Nanobody mutations against a DUF2917 domain-containing protein

The target is the DUF2917 domain-containing protein of Chitinimonas taiwanensis.

Target sequence: MQQSYRLSKESLLTLPTRAGSCIAVESGVIWFTAAGADIVLGRGHSYQLAQDEALLIQALADTHFSLRSEARTPNLPLRLANLFGRNKLLSH

Starting nanobody, numbered sequentially along the chain: QVQLVESGGGSVQAGGSLRLSCAASGYLDDDDLVGWFRQAPGKEREGVAALLVGSGSTYYADSVKGRFTVSLDNAKNTVYLQMNSLKPEDTALYYCAAVKIGIVRIWSSRDYAYWGQGTQVTVSA

The predicted pose of the binder on its target:
């Protein structure tokens, strides 16, 4: 499953992710910490996540990126559904 | 293709300040990340501060937050590391490094492509 996100420069987004998911940046630059490493990911590049975690992602420029999850979607808790996918693009 | 030259190292007493310079001979563009690393005797090289040229975003290791400031002078093509409130544990050989972003672990020296030769900072008690 794939979802797209758009963030304004300086915006923050907390994004639940699973091990094996792939973040790909279509335009812009993001910064996040994954498995203890601080990653800067630029346009045209992708990064495979090593563990389940909630990422705090900061846009360092106006950014368009996608998250591709493994083939299964969660079929359970509303907390996961509430964290899933709806944008926070304009909240700060 | 890019050459980096550090300067400004020296000896100072604890509580003192130093400013390191990293002059780049090649063009630094918006996609360049410039990092400062240090290596104390018997220790591994560690990241200290970094700056993304295009956005001006800066990053600091926890051990130096509030004391060190990284900045860029575009006209001189030079990155600075202002070090205040220096402590003996800041004693190290300081390196400037650069890389064009794609995927960069900010604090991993292996991800940086260009390196200076280093400048020594010694902080006495």
């Amino acid at each position: 499953m794939q979802q797209s996100y758009r963030l304004s420069k300086e915006s923050l987004l907390t994004l639940p992710t699973r091990a094996g998911s792939c973040i790909a940046v279509e335009s812009g630059v993001i910064w996040f910490t994954a498995a203890g490493a601080d990653i800067v990911l630029g346009r045209g590049h992708s990064y495979q996540l090593a563990q389940d975690e909630a990422l705090l992602i900061q846009a360092l420029a106006d950014t368009h990126f996608s998250l591709r999850s493994e083939a299964r979607t969660p079929n359970l808790p509303l907390r996961l559904a509430n964290l899933f996918g709806r944008n926070k693009l304009l909240s700060h | 293709q890019v050459q980096l030259v550090e300067s400004g190292g020296g000896s100072v007493q604890a509580g003192g300040s130093l400013r390191l310079s990293c002059a780049a001979s090649g063009y630094l563009d918006d996609d360049d990340l410039v990092g400062w690393f240090r290596q104390a005797p018997g220790k591994e090289r560690e990241g200290v501060a970094a700056l993304l040229v295009g956005s001006g975003s800066t990053y600091y290791a926890d051990s130096v937050k509030g004391r060190f400031t990284v900045s860029l002078d575009n006209a001189k093509n030079t990155v600075y590391l202002q070090m205040n409130s220096l402590k003996p544990e800041d004693t190290a050989l300081y390196y400037c490094a650069a890389v064009k972003i794609g995927i960069v672990r900010i604090w991993s020296s292996r991800d940086y492509a260009y390196w200076g030769q280093g400048t020594q900072v010694t902080v006495s008690a």

Every structure and every effect on binding described here is a computer prediction, not a measurement.

1. The mutation p.Arg105Gly removes a long, positively charged side chain from the nanobody's CDR3. The starting design, which serves as the running best, has no reliable placement on the target, so the partners of Arg105 are unknown. The mutant is expected to be a weaker binder, and arginine stays. Its placement is also uncertain, leaving no contacts to explain the result, although glycine generally makes a loop more flexible and costlier to order.

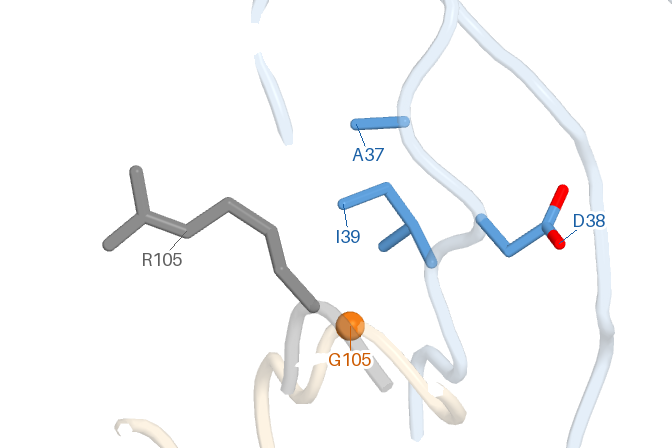
The site of p.Arg105Gly beside target Ala37, Asp38 and Ile39, with the old side chain in gray, the new one in orange and the target's residues in blue. In every panel, a dashed line is a polar contact in that particular model; the text counts only contacts that most of the models share.

2. Also in CDR3, p.Ile101Thr exchanges an isoleucine of unknown contacts for a smaller, more polar residue with the same branching. This is predicted to weaken binding, so the running best is unchanged. The model again cannot position the nanobody with confidence. Since threonine keeps the branch, the loss of nonpolar surface is a plausible cause.

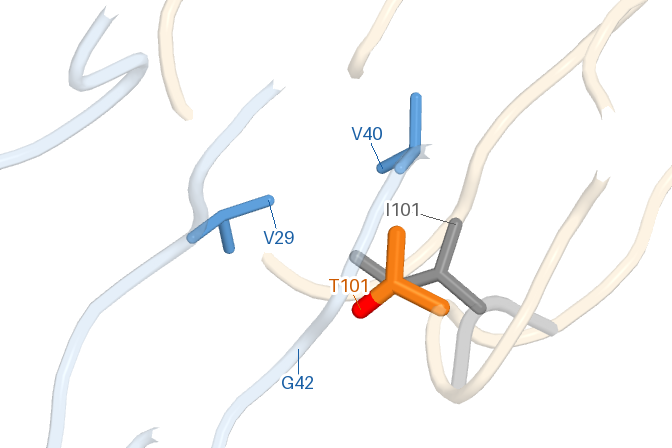
Close-up of p.Ile101Thr with target Val29, Val40 and Gly42.

3. With p.Ile103Ser, another CDR3 isoleucine whose partners cannot be assigned becomes small and polar. Predicted binding is essentially unchanged, and the mutation is not carried forward. The binding mode remains unresolved. The tie suggests that isoleucine contributes little here that serine cannot.

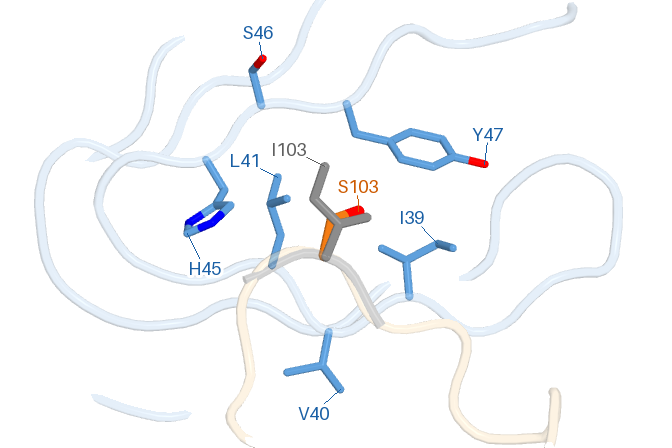
The mutation p.Ile103Ser, shown with target Ile39, Val40, Leu41, His45, Ser46 and Tyr47.

4. At the same position, p.Ile103Leu keeps the size and hydrophobicity of the unplaced isoleucine but moves its branch one carbon farther from the backbone. The mutant is expected to be a stronger binder and becomes the running best. The complex now has a well-defined arrangement, with nanobody Leu103 resting against target Ile39, Leu41 and Tyr47. Because leucine and isoleucine are isomers, the likely explanation is shape: leucine seems to fit this hydrophobic patch in a way that neither isoleucine nor serine does.

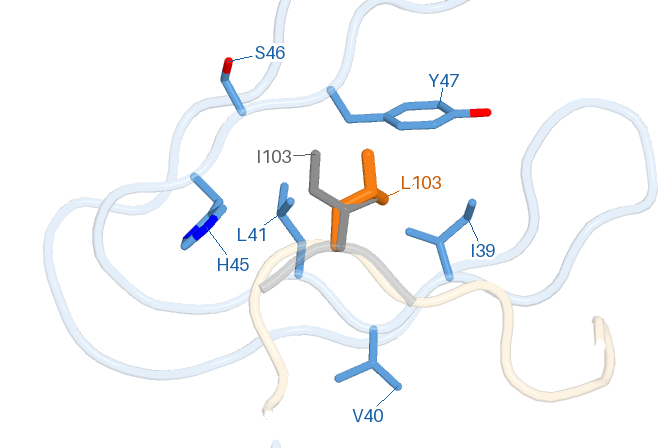
Close-up of p.Ile103Leu with target Ile39, Val40, Leu41, His45, Ser46 and Tyr47.

5. In CDR2, p.Leu52Trp puts a large indole ring in place of a leucine that touches Leu60, a loop residue of the target. The mutation is predicted to weaken binding, and Leu52 is retained. The mutant loses the defined arrangement, so no contacts can be given for tryptophan. Both residues are hydrophobic, which suggests that the ring is too large or too rigid for the space.

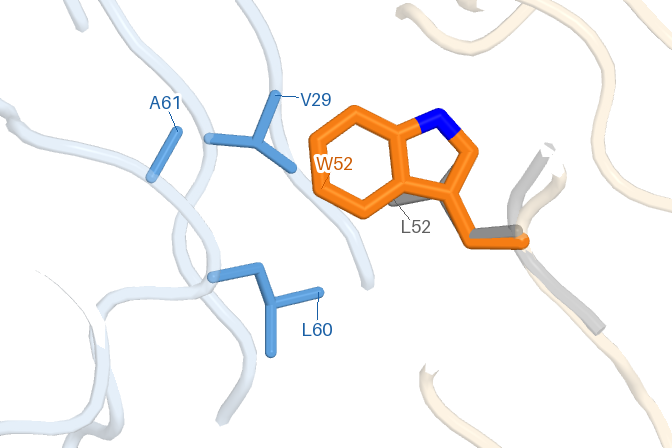
The site of p.Leu52Trp, with target Val29, Leu60 and Ala61.

6. The CDR3 mutation p.Val104Gln alters a residue whose backbone forms a hydrogen bond with the backbone of Val40, in a target strand. A weaker binder is expected, and the running best keeps valine. The mutant cannot be placed reliably. Glutamine has the same backbone groups, so the effect is probably indirect: valine favors the extended conformation needed to lie along a strand, and glutamine does so less.

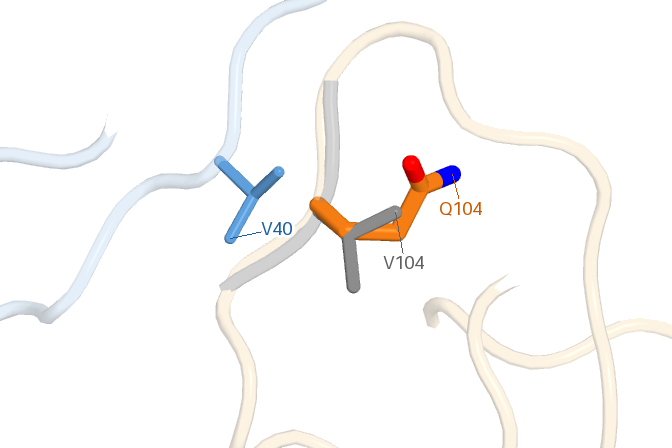
The mutation p.Val104Gln next to target Val40.

7. Nanobody Gly102, in CDR3, makes a backbone-to-backbone hydrogen bond with target Gly42, and p.Gly102Ala adds a single methyl group to it. This is predicted to weaken binding sharply, so glycine stays. No dependable model of the mutant complex emerges. The two backbones may approach too closely to admit a side chain, or the loop may need backbone angles that only glycine adopts easily.

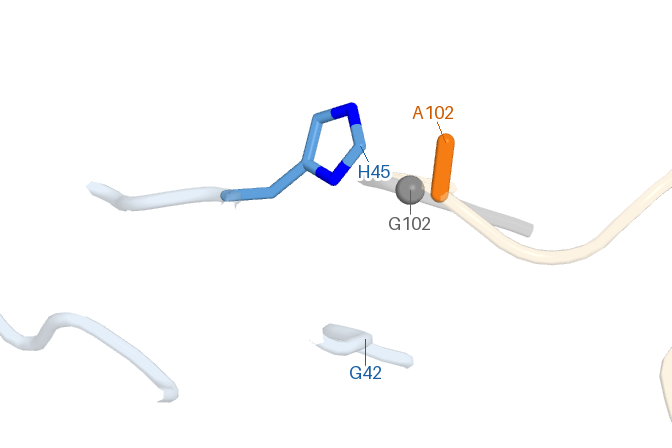
Close-up of p.Gly102Ala with target Gly42 and His45.

8. The mutation p.Gly102His places a polar aromatic ring on the same glycine, the backbone partner of target Gly42. The mutant is expected to be a weaker binder and is set aside. Its position on the target is uncertain. The predicted loss is smaller than with alanine, so the penalty does not simply follow size, and the shared problem may be giving up glycine at all.

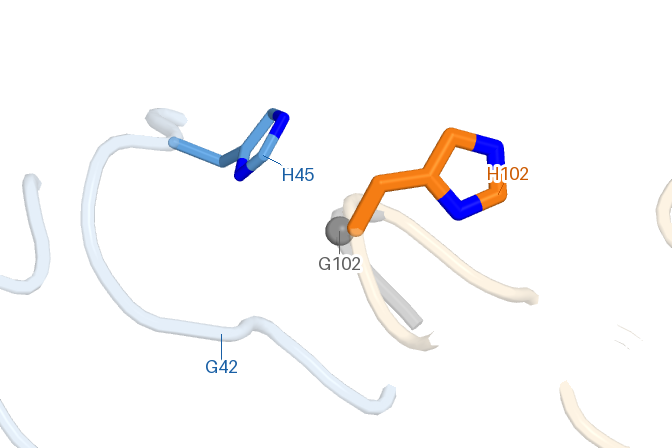
The mutation p.Gly102His, shown with target Gly42 and His45.

9. In the running best, nanobody Ile101 lies against target Val29 and Val40, and p.Ile101Ser replaces it with a short, hydroxyl-bearing residue. The prediction is for a much weaker binder, so isoleucine remains. The nanobody no longer has a settled position. Serine probably cannot cover the two nonpolar valines, which agrees with the earlier result for threonine.

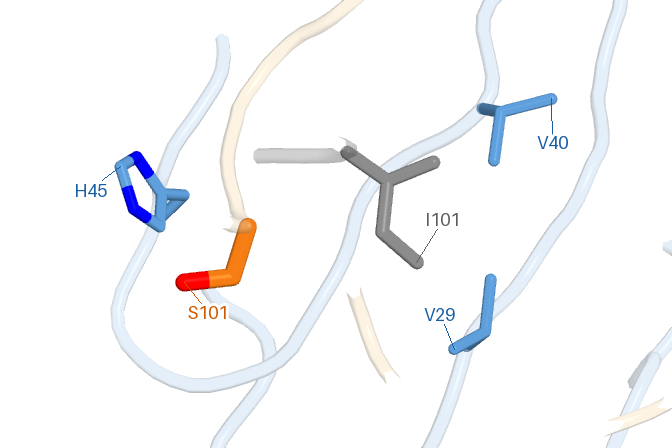
The site of p.Ile101Ser, with target Val29, Val40 and His45.

10. In CDR1, p.Asp32Tyr swaps an acidic residue that has no consistent contact with the target for a neutral aromatic one. The change is predicted to strengthen binding, and this mutant, carrying Tyr32 and Leu103, becomes the running best. Tyr32 makes no lasting contact with the target either, so the interface does not explain the gain. Removing a charge from a run of aspartates, or supporting a neighboring loop, might help, but both ideas are speculative.

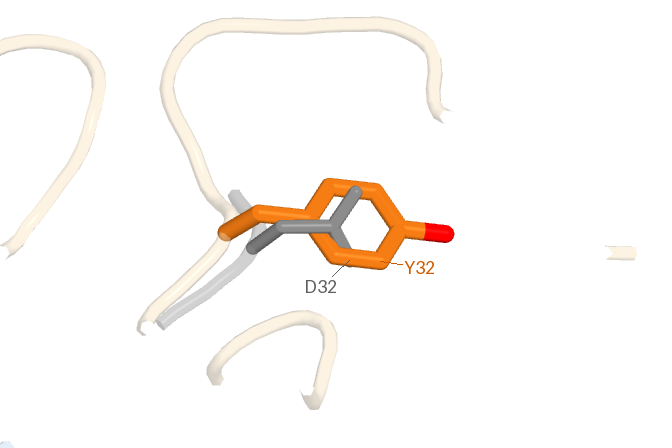
Close-up of p.Asp32Tyr, with no target residue near enough to be drawn.

11. The mutation p.Ile101Gly deletes the CDR3 side chain that, in the new running best, touches target Val40. Predicted binding weakens greatly, and the mutation is dropped. The model offers no trustworthy arrangement for this mutant. Glycine removes the hydrophobic contact and also loosens the chain just before Gly102, and either could contribute.

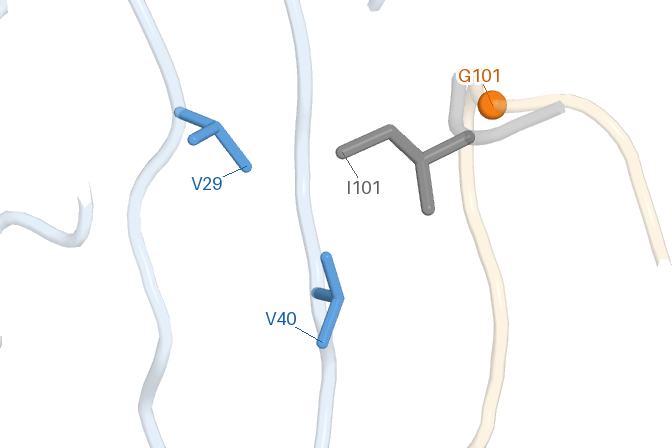
The mutation p.Ile101Gly beside target Val29 and Val40.

12. With p.Ile101Phe, the same nanobody residue, in contact with target Val40, gains a flat aromatic ring. This mutant is expected to be a far weaker binder, leaving the running best as it is. Its contacts cannot be resolved. Phenylalanine is strongly hydrophobic, so nonpolar character alone seems insufficient, and the site probably also selects for a compact shape.

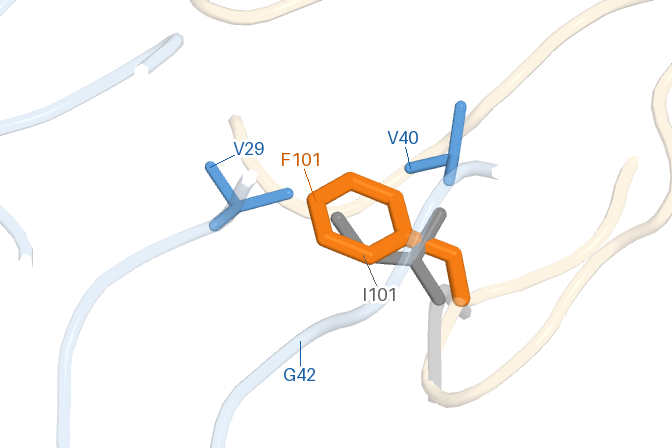
Close-up of p.Ile101Phe with target Val29, Val40 and Gly42.

13. The mutation p.Gly102Val introduces a branched, strand-favoring residue where the nanobody backbone is hydrogen-bonded to target Gly42. It is predicted to weaken binding substantially and is not kept. The complex becomes poorly defined. A preference for strands evidently does not compensate for losing the small size or backbone freedom of glycine.

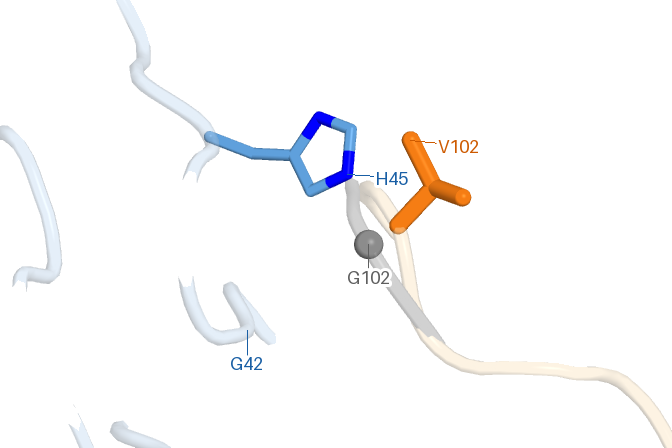
The site of p.Gly102Val, with target Gly42 and His45.

14. In p.Gly102Tyr, the glycine paired with target Gly42 takes on a large ring tipped with a hydroxyl. The mutant is expected to be a much weaker binder, so Gly102 is retained. It has no credible placement of its own. Small, branched and aromatic replacements all lower predicted binding, which points to a requirement for glycine itself.

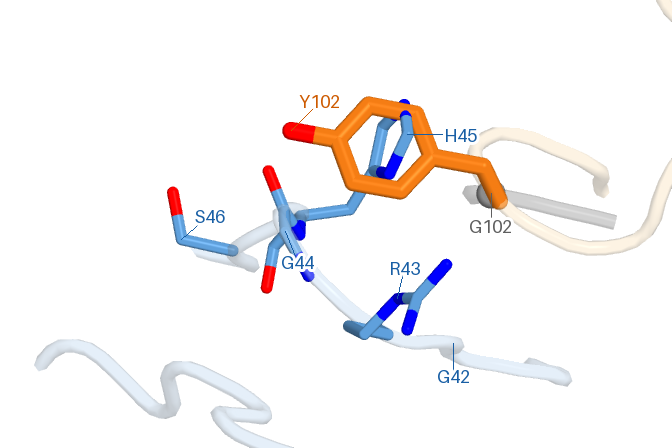
The p.Gly102Tyr mutant laid onto the earlier design's pose, with target Gly42, Arg43, Gly44, His45 and Ser46.

15. Nanobody Leu103 sits against target Leu41 and Tyr47 in the running best, and p.Leu103Gln substitutes a polar amide of broadly similar size. A large weakening of binding is predicted, and leucine stays. The mutant's orientation on the target is unclear. An amide would be costly to bury against this nonpolar patch. Taken with the earlier tie between isoleucine and serine, the result suggests that the site needs both hydrophobicity and the shape of leucine.

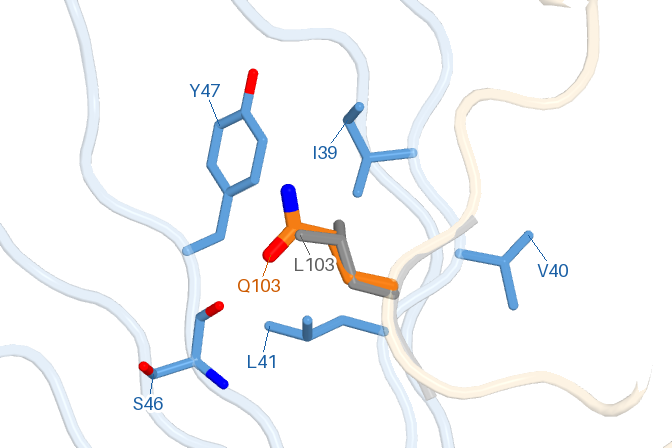
Close-up of p.Leu103Gln with target Ile39, Val40, Leu41, Ser46 and Tyr47.

16. The mutation p.Ile101Met replaces the branched CDR3 side chain touching target Val40 with a flexible, unbranched one of similar volume. It is predicted to weaken binding markedly and is not adopted. Once again the nanobody cannot be positioned with confidence. Threonine keeps the branch and methionine keeps the hydrophobicity, yet neither matches isoleucine, so the position probably needs the two together.

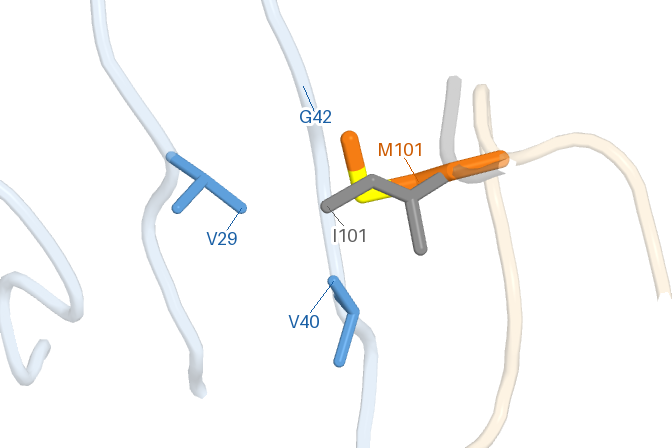
The mutation p.Ile101Met, shown with target Val29, Val40 and Gly42.

17. In CDR2, p.Tyr59Phe removes the hydroxyl from a tyrosine that lies against Trp31, in a target strand. The mutant is expected to be a much stronger binder and becomes the running best. Phe59 keeps the contact with target Trp31, and two others appear nearby: nanobody Leu52 reaches target Val29, and nanobody Ser57 meets target Leu60. Losing a polar group may let CDR2 settle more closely onto this nonpolar surface.

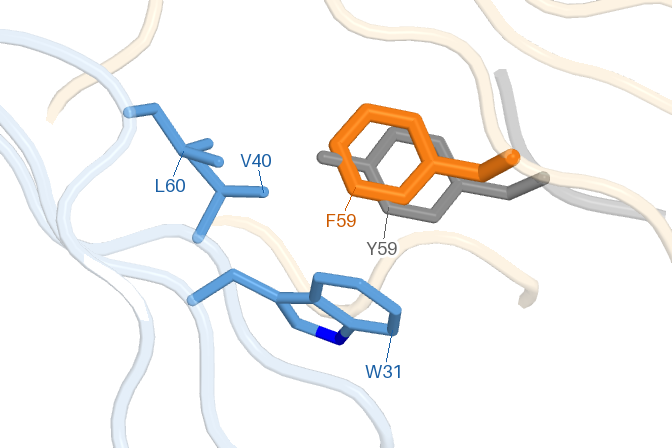
Close-up of p.Tyr59Phe with target Trp31, Val40 and Leu60.

The best design overall carries p.Asp32Tyr, p.Tyr59Phe and p.Ile103Leu. It is expected to be a far stronger binder than the starting nanobody, and its interface is modelled with confidence.

Best design: QVQLVESGGGSVQAGGSLRLSCAASGYLDDDYLVGWFRQAPGKEREGVAALLVGSGSTFYADSVKGRFTVSLDNAKNTVYLQMNSLKPEDTALYYCAAVKIGLVRIWSSRDYAYWGQGTQVTVSA

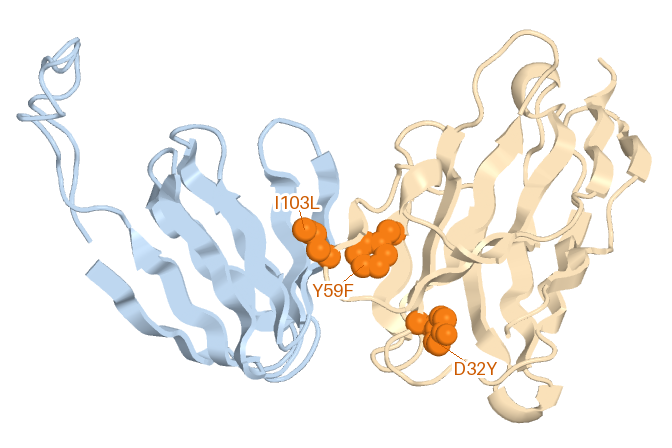
The whole final complex, with the target in pale blue, the nanobody in pale orange and the side chains that differ from the start as orange spheres.

The predictions favor a binder that lays an extended CDR3 along the target strand running from Asp38 to Gly42. The backbones of nanobody Gly102, Val104 and Ile106 form hydrogen bonds with those of target Gly42, Val40 and Asp38 respectively, an alternating pattern typical of antiparallel strands. Glycine is preferred at 102 over every replacement tried, and valine at 104 over glutamine.

Around that pairing, the predictions favor closely fitted hydrophobic side chains: isoleucine at nanobody position 101 against target Val29 and Val40, and leucine at 103 against target Leu41 and Tyr47. Nanobody Arg105 lies against target Ile39 and is preferred to glycine. Nanobody Ile106 touches target Asp38 and Val40, while nanobody Trp107 both contacts Asp38 and forms a hydrogen bond with it, but alternatives at these two positions are untested.

In CDR2, the predictions favor phenylalanine at 59 against target Trp31 and leucine at 52 against target Val29 and Leu60, with nanobody Ser55 and Ser57 also touching Leu60. In CDR1, tyrosine is preferred to aspartate at 32, for reasons the contacts do not reveal. The changes to avoid, by these predictions, are adding a side chain at nanobody position 102, putting polar residues at 101, 103 or 104, restoring the hydroxyl at 59, and introducing bulky rings at 52 or 101. Even a similar hydrophobic residue, such as methionine at 101 or isoleucine at 103, is expected to give a weaker binder.